# Tuning an antibody Fv against a DUF6129 domain-containing protein

The target was a DUF6129 domain-containing protein from Betaproteobacteria.

Target sequence: MISNDILGAVAAMVSEQGAGEAVVSTMRVRWPNLRFTYCSDDDMPPRLGPALTGPGFNLYLIANGDHCLALTKDPDVAIGVVVAEVVED

Starting Fv, numbered sequentially along each chain: VH: EVKLVESGGGLVQPGGSLRLSCATSGFNELFTNEAWVRQPPGKALEWLAFIQNIVGFTTTDYSASVKGRFTISRDNSQSILYLQMNTLRAEDSATYYCARSGDDEEGFPYWGQGTLVTVSA VL: QVLMTQTPLSLPVSLGDQASISCRSSQSLLDSDGDSMLEWYLQKPGQSPKLLIYKASNRASGVPDRFSGSGSGTDFTLKISRVEAEDLGVYYCFQLMKFPRTFGGGTKLEIK

This is the structural model for those sequences.
């Protein structure tokens, strides 16, 4: 479960510090009971869009689905956050 | 080009150990959904174990027949899937396949050619 | 674990016949999105399995439209409208709703 307050704070941190491993490491310290990862948005599958969009980044949520790990837009079932960097062409 | 190649099969005595490898190539390494499936000669397919990774989030599971004896693992930097098989029994004799889903597809459209494991006294 | 029962065990046909293979699960395979987590595979002699159908009714890439899957929940059917020689082999249903994942026992499609 990831509250909307936490999701908003994560988005603010990425907006201020930029998408990367450094900001994700800070998130792990701030919320040690949640999991955070970082990748390029180009590596995210197109089937499910992001849970939250920001300048230069998207946030995706991971949950334990019915039968395997899955992307979700529902923060109530989320176990972690993917910070995906969006690089302009 | 998408490819899976199993290796490490062979002849082993009961109680012995063996590690199977499955070299994978041509896939998005941030989204992996891979399994080991075996087939004794002339018998049905048997799902054994799976490992799933989504951007560093990992889950595994096992069939009851191998849980506690076999371990699935993956070296993501080398794109190699492993099956560590301990305490082998005669009934573990089979062709072992690795299988993988596509990046955002379900099911297993990609299979290796199989590697034969023979456990005999 | 979920038991998958296939019938028949062997299905002799003539080329051009319609073939129908049944798979029944001991538990519902329906997930919360309304998808039935049931797949069909064909294993031709001497080959690795090939995915035919996923989520009960969706054909995998490159699978001819003479193959169709149907059913929901616990009862599933694979139909081949006109059997060709390349369709011969053993068909397996496979559930991925519950752990451990399980295959059916197989149905051998063979010439009369």
């Amino acid at each position: 479960m990831i509250s909307n307050d936490i999701l908003g704070a994560v988005a603010a941190m990425v907006s201020e510090q930029g998408a990367g491993e450094a900001v994700v490491s800070t998130m792990r310290v701030r919320w040690p009971n949640l999991r955070f990862t970082y990748c390029s948005d180009d590596d995210m599958p197109p089937r499910l869009g992001p849970a939250l969009t920001g300048p230069g980044f998207n946030l995706y949520l991971i949950a334990n689905g019915d039968h395997c790990l899955a992307l979700t837009k529902d923060p109530d079932v989320a176990i972690g956050v993917v910070v995906a960097e969006v690089v302009e062409d | 080009e998408v490819k899976l190649v199993e290796s490490g099969g062979g002849l082993v005595q009961p109680g012995g150990s063996l590690r199977l490898s499955c070299a994978t190539s041509g896939f998005n390494e941030l989204f992996t959904n891979e399994a080991w499936v075996r087939q004794p000669p002339g018998k049905a397919l048997e799902w054994l174990a799976f490992i799933q990774n989504i951007v560093g989030f990992t889950t595994t599971d096992y069939s009851a027949s191998v849980k506690g004896r076999f371990t699935i693992s993956r070296d993501n930097s080398q794109s190699i899937l492993y099956l560590q098989m301990n305490t082998l029994r005669a009934e573990d004799s089979a062709t072992y396949y690795c299988a993988r889903s596509g990046d955002d597809e379900e099911g297993f459209p990609y299979w290796g050619q199989g590697t034969l494991v023979t456990v005999s006294a | 674990q979920v038991l998958m029962t296939q019938t028949p065990l062997s299905l002799p046909v003539s080329l051009g016949d319609q073939a129908s293979i049944s798979c029944r699960s001991s538990q519902s395979l329906l997930d919360s999105d309304g998808d039935s987590m049931l797949e069909w595979y064909l294993q031709k002699p001497g080959q690795s399995p090939k995915l035919l159908i996923y989520k009960a009714s969706n054909r995998a890439s490159g699978v001819p439209d003479r193959f169709s899957g149907s059913g929901s929940g616990t009862d599933f059917t694979l139909k081949i409208s006109r059997v060709e020689a390349e369709d011969l082999g053993v068909y397996y249903c496979f559930q991925l709703m519950k752990f451990p994942r399980t295959f059916g026992g197989g149905t051998k499609l063979e010439i009369k």

All structures and outcomes here were computed, and none was confirmed by experiment.

## Step 1: heavy Phe57Arg, light Leu96Ile

Heavy Phe57, in CDR-H2, lay against target Arg35, Thr37, Ile62 and Gly80, while light Leu96, in CDR-L3, grazed target His67. Following these replacements, the predicted complex was far less stable. No reliable pose emerged, but a positive charge beside Arg35 and the nonpolar Ile62 may have been unwelcome.

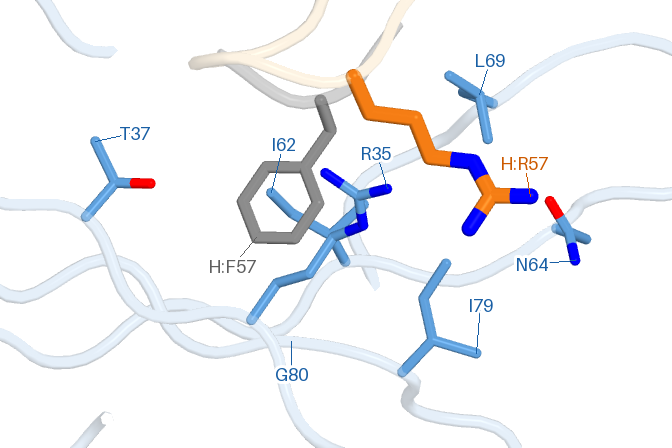
Heavy Phe57Arg near target Arg35, Thr37 and Ile62, with the old side chain gray, the new one orange and target residues blue. Dashes in these pictures mark polar contacts in a single prediction; the text follows the consensus of the predictions, so the two can differ.

## Step 2: heavy Asp104Ile, light Arg101Phe

Heavy Asp104, in CDR-H3, skimmed target Pro45, Pro46 and Arg47. Light Arg101, in CDR-L3, hydrogen-bonded to the backbone of target His67. The variant was predicted to bind more weakly than the incumbent, still the starting design. Ile104 found no lasting partner. Phe101 rested against His67 but could not donate the hydrogen bond, and light Asp31 also lost its bond to His67, suggesting that packing was a poor substitute.

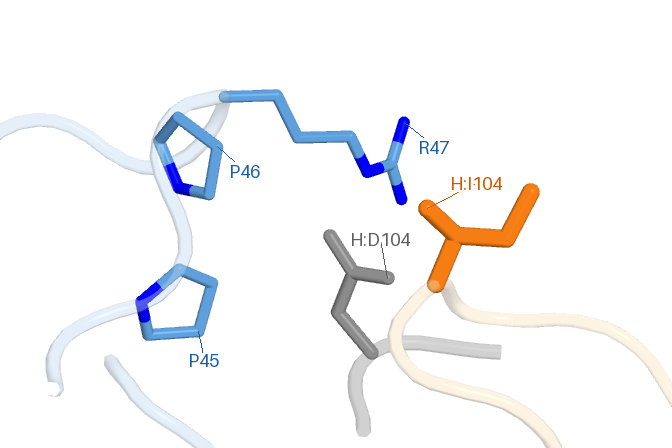
Heavy Asp104Ile near target Pro45, Pro46 and Arg47.

## Step 3: heavy Ile54Val, heavy Thr58Gly

In CDR-H2, heavy Ile54 sat on target strand residues Ile62 and Leu69, and heavy Thr58 brushed target Arg35 and Leu69. Predicted binding deteriorated sharply. The pose was uncertain, though valine may have underfilled the hydrophobic patch, or glycine loosened the loop.

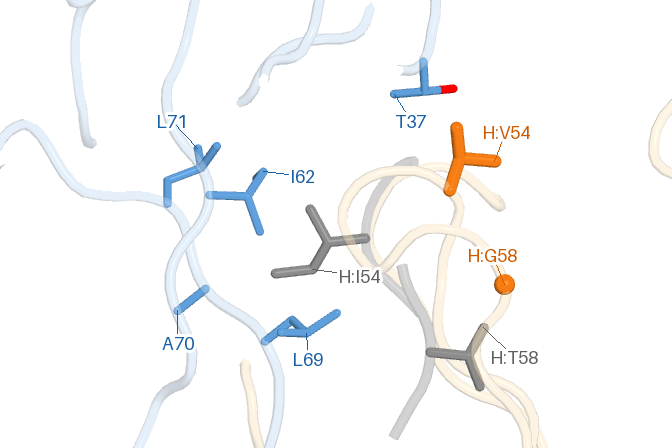
Heavy Ile54Val and Thr58Gly near target Ile62, Leu69 and Leu71.

## Step 4: heavy Phe57Val, heavy Ser101Ala

Heavy Phe57 covered target Arg35, Thr37, Ile62 and Gly80, whereas heavy Ser101, in CDR-H3, had no persistent contact. The modelled association was stronger, and this variant became the incumbent. Val57 kept Arg35 and Ile62, while heavy Val55 gained target Thr37 packing and heavy Phe31 reached target Leu71. The smaller side chain perhaps let its neighbours settle, although Ala101, still without a contact, could have helped indirectly.

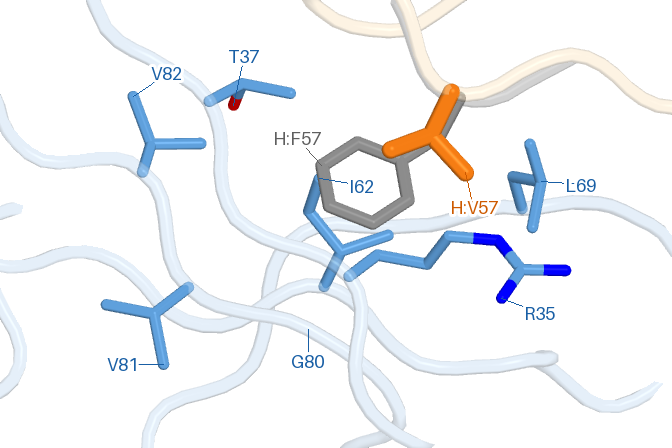
Heavy Phe57Val near target Arg35, Thr37 and Ile62.

## Step 5: heavy Gln52Gly, light Leu96Tyr

Heavy Gln52, in CDR-H2, touched target Cys68 and Leu69 and hydrogen-bonded to the Leu69 backbone. Light Leu96 only grazed target His67. The variant lost predicted affinity. Tyr96 gained packing and a backbone hydrogen bond with His67, but Gly52 scarcely reached Leu69. Losing the glutamine's amide probably outweighed the gains.

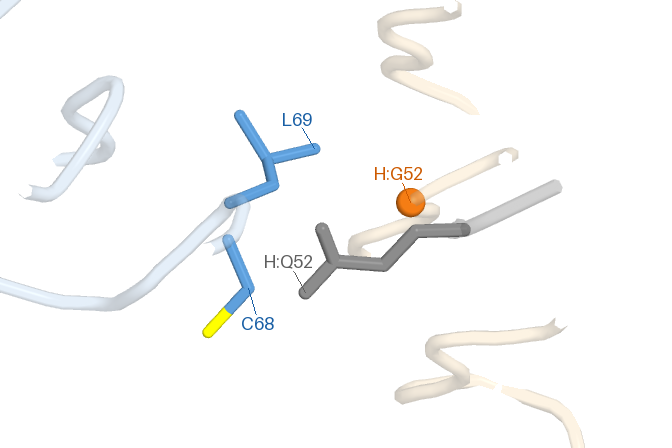
Heavy Gln52Gly near target Cys68 and Leu69.

## Step 6: heavy Ile54Val, light Met37Asn

Heavy Ile54 contacted target Ile62, Leu69 and Ala70, and light Met37, in CDR-L1, leaned on target His67. Computed binding went down steeply. Val54 no longer reached Ala70, and Asn37 hydrogen-bonded to His67 while light Asp31 stopped doing so. Both variants with Val54 fared badly, hinting that isoleucine's extra carbon mattered, though neither isolated it.

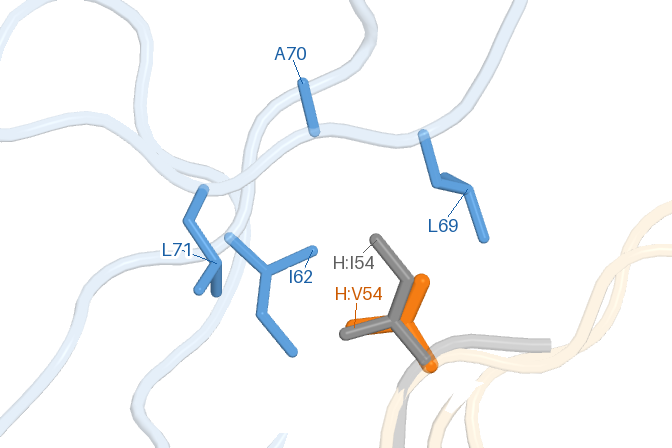
Heavy Ile54Val near target Ile62, Leu69, Ala70 and Leu71.

## Step 7: heavy Glu29Pro, heavy Val55Thr

Heavy Glu29, in CDR-H1, had no lasting contact. Heavy Val55, in CDR-H2, packed against target Thr37, Cys39 and Val82 and bonded to Thr37 through its backbone. The predicted complex became more stable, making this the incumbent. Thr55 kept Val82 and hydrogen-bonded to Thr37 through its side chain, plausibly suiting a partly polar surface. Pro29 made no steady contact but may have stiffened its loop.

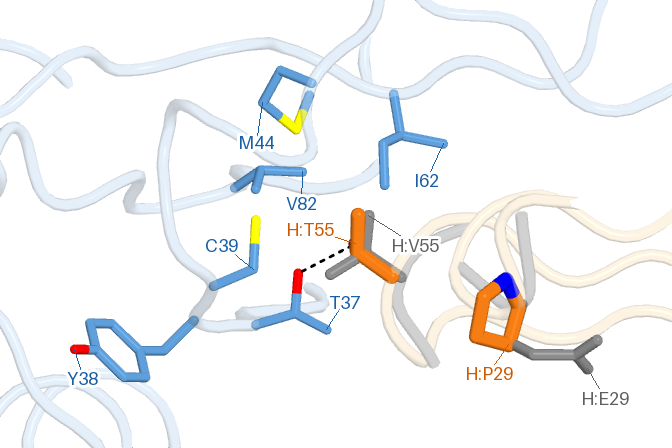
Heavy Val55Thr and Glu29Pro, with target Thr37, Cys39 and Val82.

## Step 8: heavy Pro29Val, heavy Val57Phe

Heavy Pro29 had no regular partner, and heavy Val57 touched target Arg35 and Ile62. The variant was the weaker binder in the prediction. Phe57 spread across target Arg35 to Thr37, Ile62 and Gly80 to Val82, while heavy Gln52 lost target Cys68. The ring may have shifted CDR-H2, or the proline may have been missed. Broader contact did not guarantee a better design.

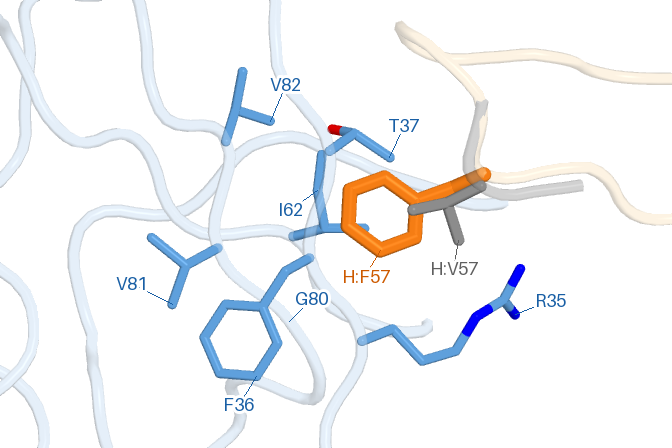
Heavy Val57Phe near target Arg35, Thr37, Ile62 and Val82.

## Step 9: heavy Thr55Met, light Asp31Asn

Heavy Thr55 bonded to target Thr37 and touched Val82. Light Asp31, in CDR-L1, bonded to target His67 while lying against the similarly charged Asp66. Binding was predicted to deteriorate greatly. No trustworthy pose remained to explain this, but methionine's length and missing hydroxyl may have cost more than any relief of charge repulsion.

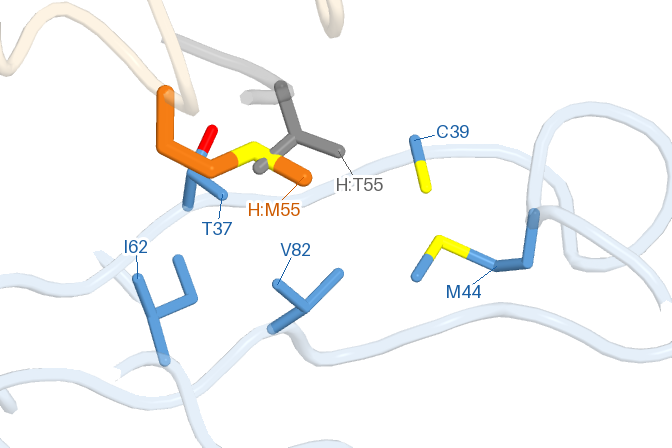
Heavy Thr55Met near target Thr37, Cys39 and Val82.

## Step 10: heavy Phe31Gly, light Ser32Ala

Heavy Phe31, in CDR-H1, lay on target Met44, Pro45 and Leu71. Light Ser32, in CDR-L1, held target Asp66 through backbone and side-chain hydrogen bonds. The modelled association was much weaker than the incumbent's. The complex could not be placed reliably, plausibly because both a hydrophobic anchor and a hydroxyl donor were gone.

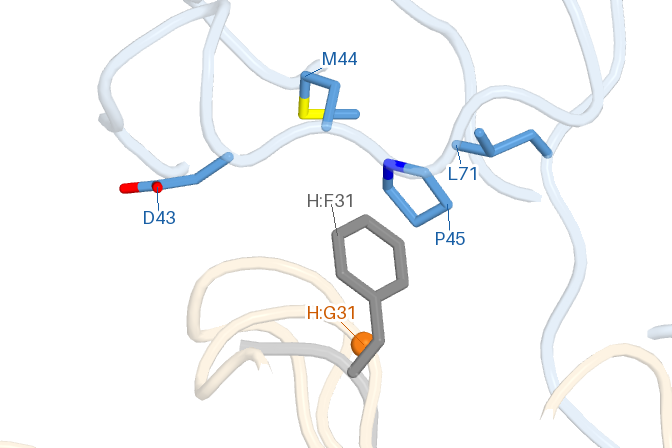
Heavy Phe31Gly near target Met44, Pro45 and Leu71.

## Step 11: heavy Gly107Ala, light Ser36Asn

Neither heavy Gly107, in CDR-H3, nor light Ser36, in CDR-L1, consistently touched the target. The variant gained predicted affinity and became the incumbent. The new residues made no steady contact either, so contacts did not explain the result. An effect on loop shape was possible.

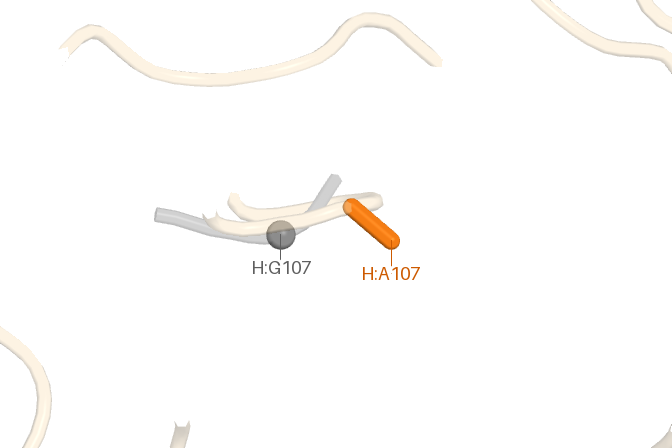
Heavy Gly107Ala, with no target residue close enough to be drawn.

## Step 12: heavy Gly56Asn, light Phe99Lys

Heavy Gly56, in CDR-H2, skimmed target Thr37, and light Phe99, in CDR-L3, skimmed target His67. Computed binding fell a long way. Asn56 hydrogen-bonded to target Arg35, Phe36 and Thr37, and Lys99 stayed peripheral, but light Arg101 lost its bond to the His67 backbone. Lysine may have disturbed that nearby arginine, or CDR-H2 may have needed glycine's flexibility.

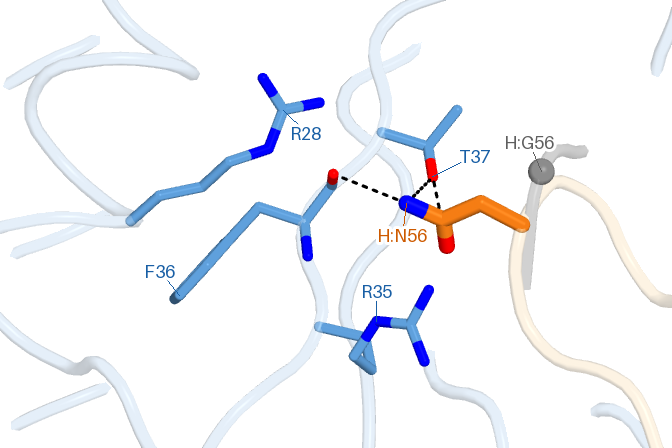
Heavy Gly56Asn near target Arg35, Phe36 and Thr37.

## Step 13: heavy Gln52Ile, light Arg101Thr

Heavy Gln52 and light Arg101 hydrogen-bonded to the target backbone at Leu69 and His67, respectively. Following their replacement, the predicted complex was much less stable. Ile52 merely packed against Leu69, Thr101 lost contact, and light Asp31 let go of Asp66 and His67. As in steps 2 and 5, this stretch of backbone seemed to need long polar side chains.

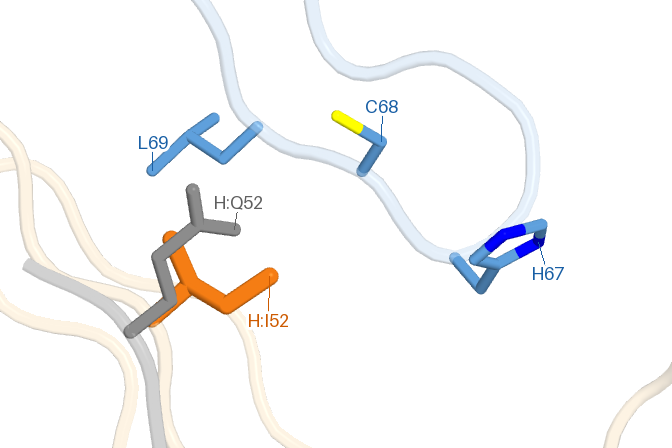
Heavy Gln52Ile near target His67, Cys68 and Leu69.

## Step 14: heavy Asp104Glu, light Asp31Glu

In the incumbent, heavy Asp104 formed a salt bridge with target Arg47, and light Asp31 touched target Asp66 and bonded to His67. The variant was predicted to be the weaker binder. Glu104 lost the bridge. Glu31 kept the His67 bond, but light Ser32 lost its bonds to Asp66. With charges unchanged, the extra length probably spoiled the geometry.

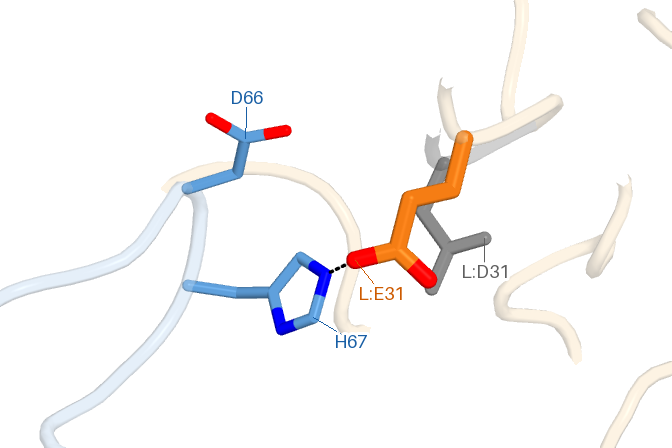
Light Asp31Glu near target Asp66 and His67.

## Step 15: heavy Leu30Val, heavy Val57Ile

Heavy Leu30, in CDR-H1, rested on target helix residue Asp43, and heavy Val57 on target Arg35 and Ile62. Predicted binding deteriorated markedly. Val30 kept Asp43 and Ile57 added target Thr37, while heavy Asp104 lost its salt bridge. These modest changes did not readily explain so large a drop.

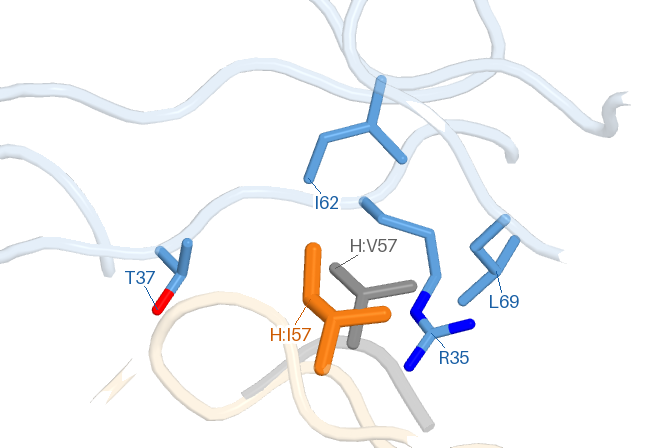
Heavy Val57Ile near target Arg35, Thr37 and Ile62.

## The final design

The step 11 variant was the best overall, with a confidently modelled interface and far better predicted binding than the start. It carried heavy Glu29Pro, Val55Thr, Phe57Val, Ser101Ala and Gly107Ala, plus light Ser36Asn.

Final sequence: VH: EVKLVESGGGLVQPGGSLRLSCATSGFNPLFTNEAWVRQPPGKALEWLAFIQNITGVTTTDYSASVKGRFTISRDNSQSILYLQMNTLRAEDSATYYCARAGDDEEAFPYWGQGTLVTVSA VL: QVLMTQTPLSLPVSLGDQASISCRSSQSLLDSDGDNMLEWYLQKPGQSPKLLIYKASNRASGVPDRFSGSGSGTDFTLKISRVEAEDLGVYYCFQLMKFPRTFGGGTKLEIK

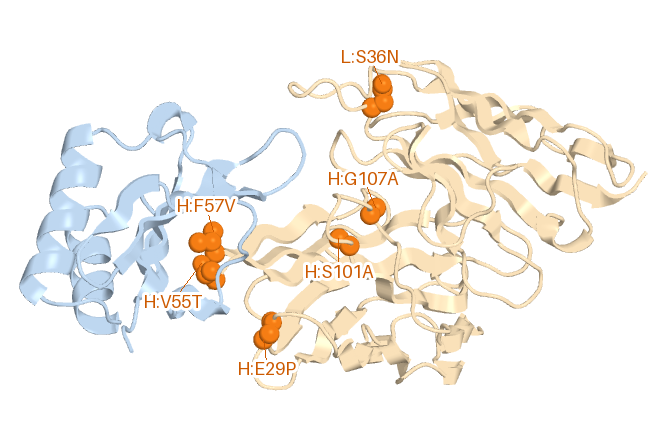
The final complex, with the target pale blue, the binder pale orange and side chains that differ from the start as orange spheres.

## What this target wants

Because replacements came in pairs, each preference was an inference. On the target's strands, the predictions favored heavy Ile54 over Ile62, Leu69 and Ala70, a compact heavy Val57 beside Arg35, and the small, hydroxyl-bearing heavy Thr55 at Thr37. Heavy Phe31 supplied aromatic cover for target Met44, Pro45 and Leu71, with heavy Asn28 and Leu30 meeting target Asp43.

Along target Asp66 to Leu69, the predictions favored well-placed hydrogen bonds: heavy Gln52 and light Arg101 to the backbone, light Ser32 to Asp66, and light Asp31 to His67, which light Met37 also packed against. Heavy Asp104 suited target Arg47.

They disfavored removing these polar groups, lengthening the aspartates, trimming the hydrophobic anchors, and putting larger side chains at heavy positions 55 to 57, even where that added contacts.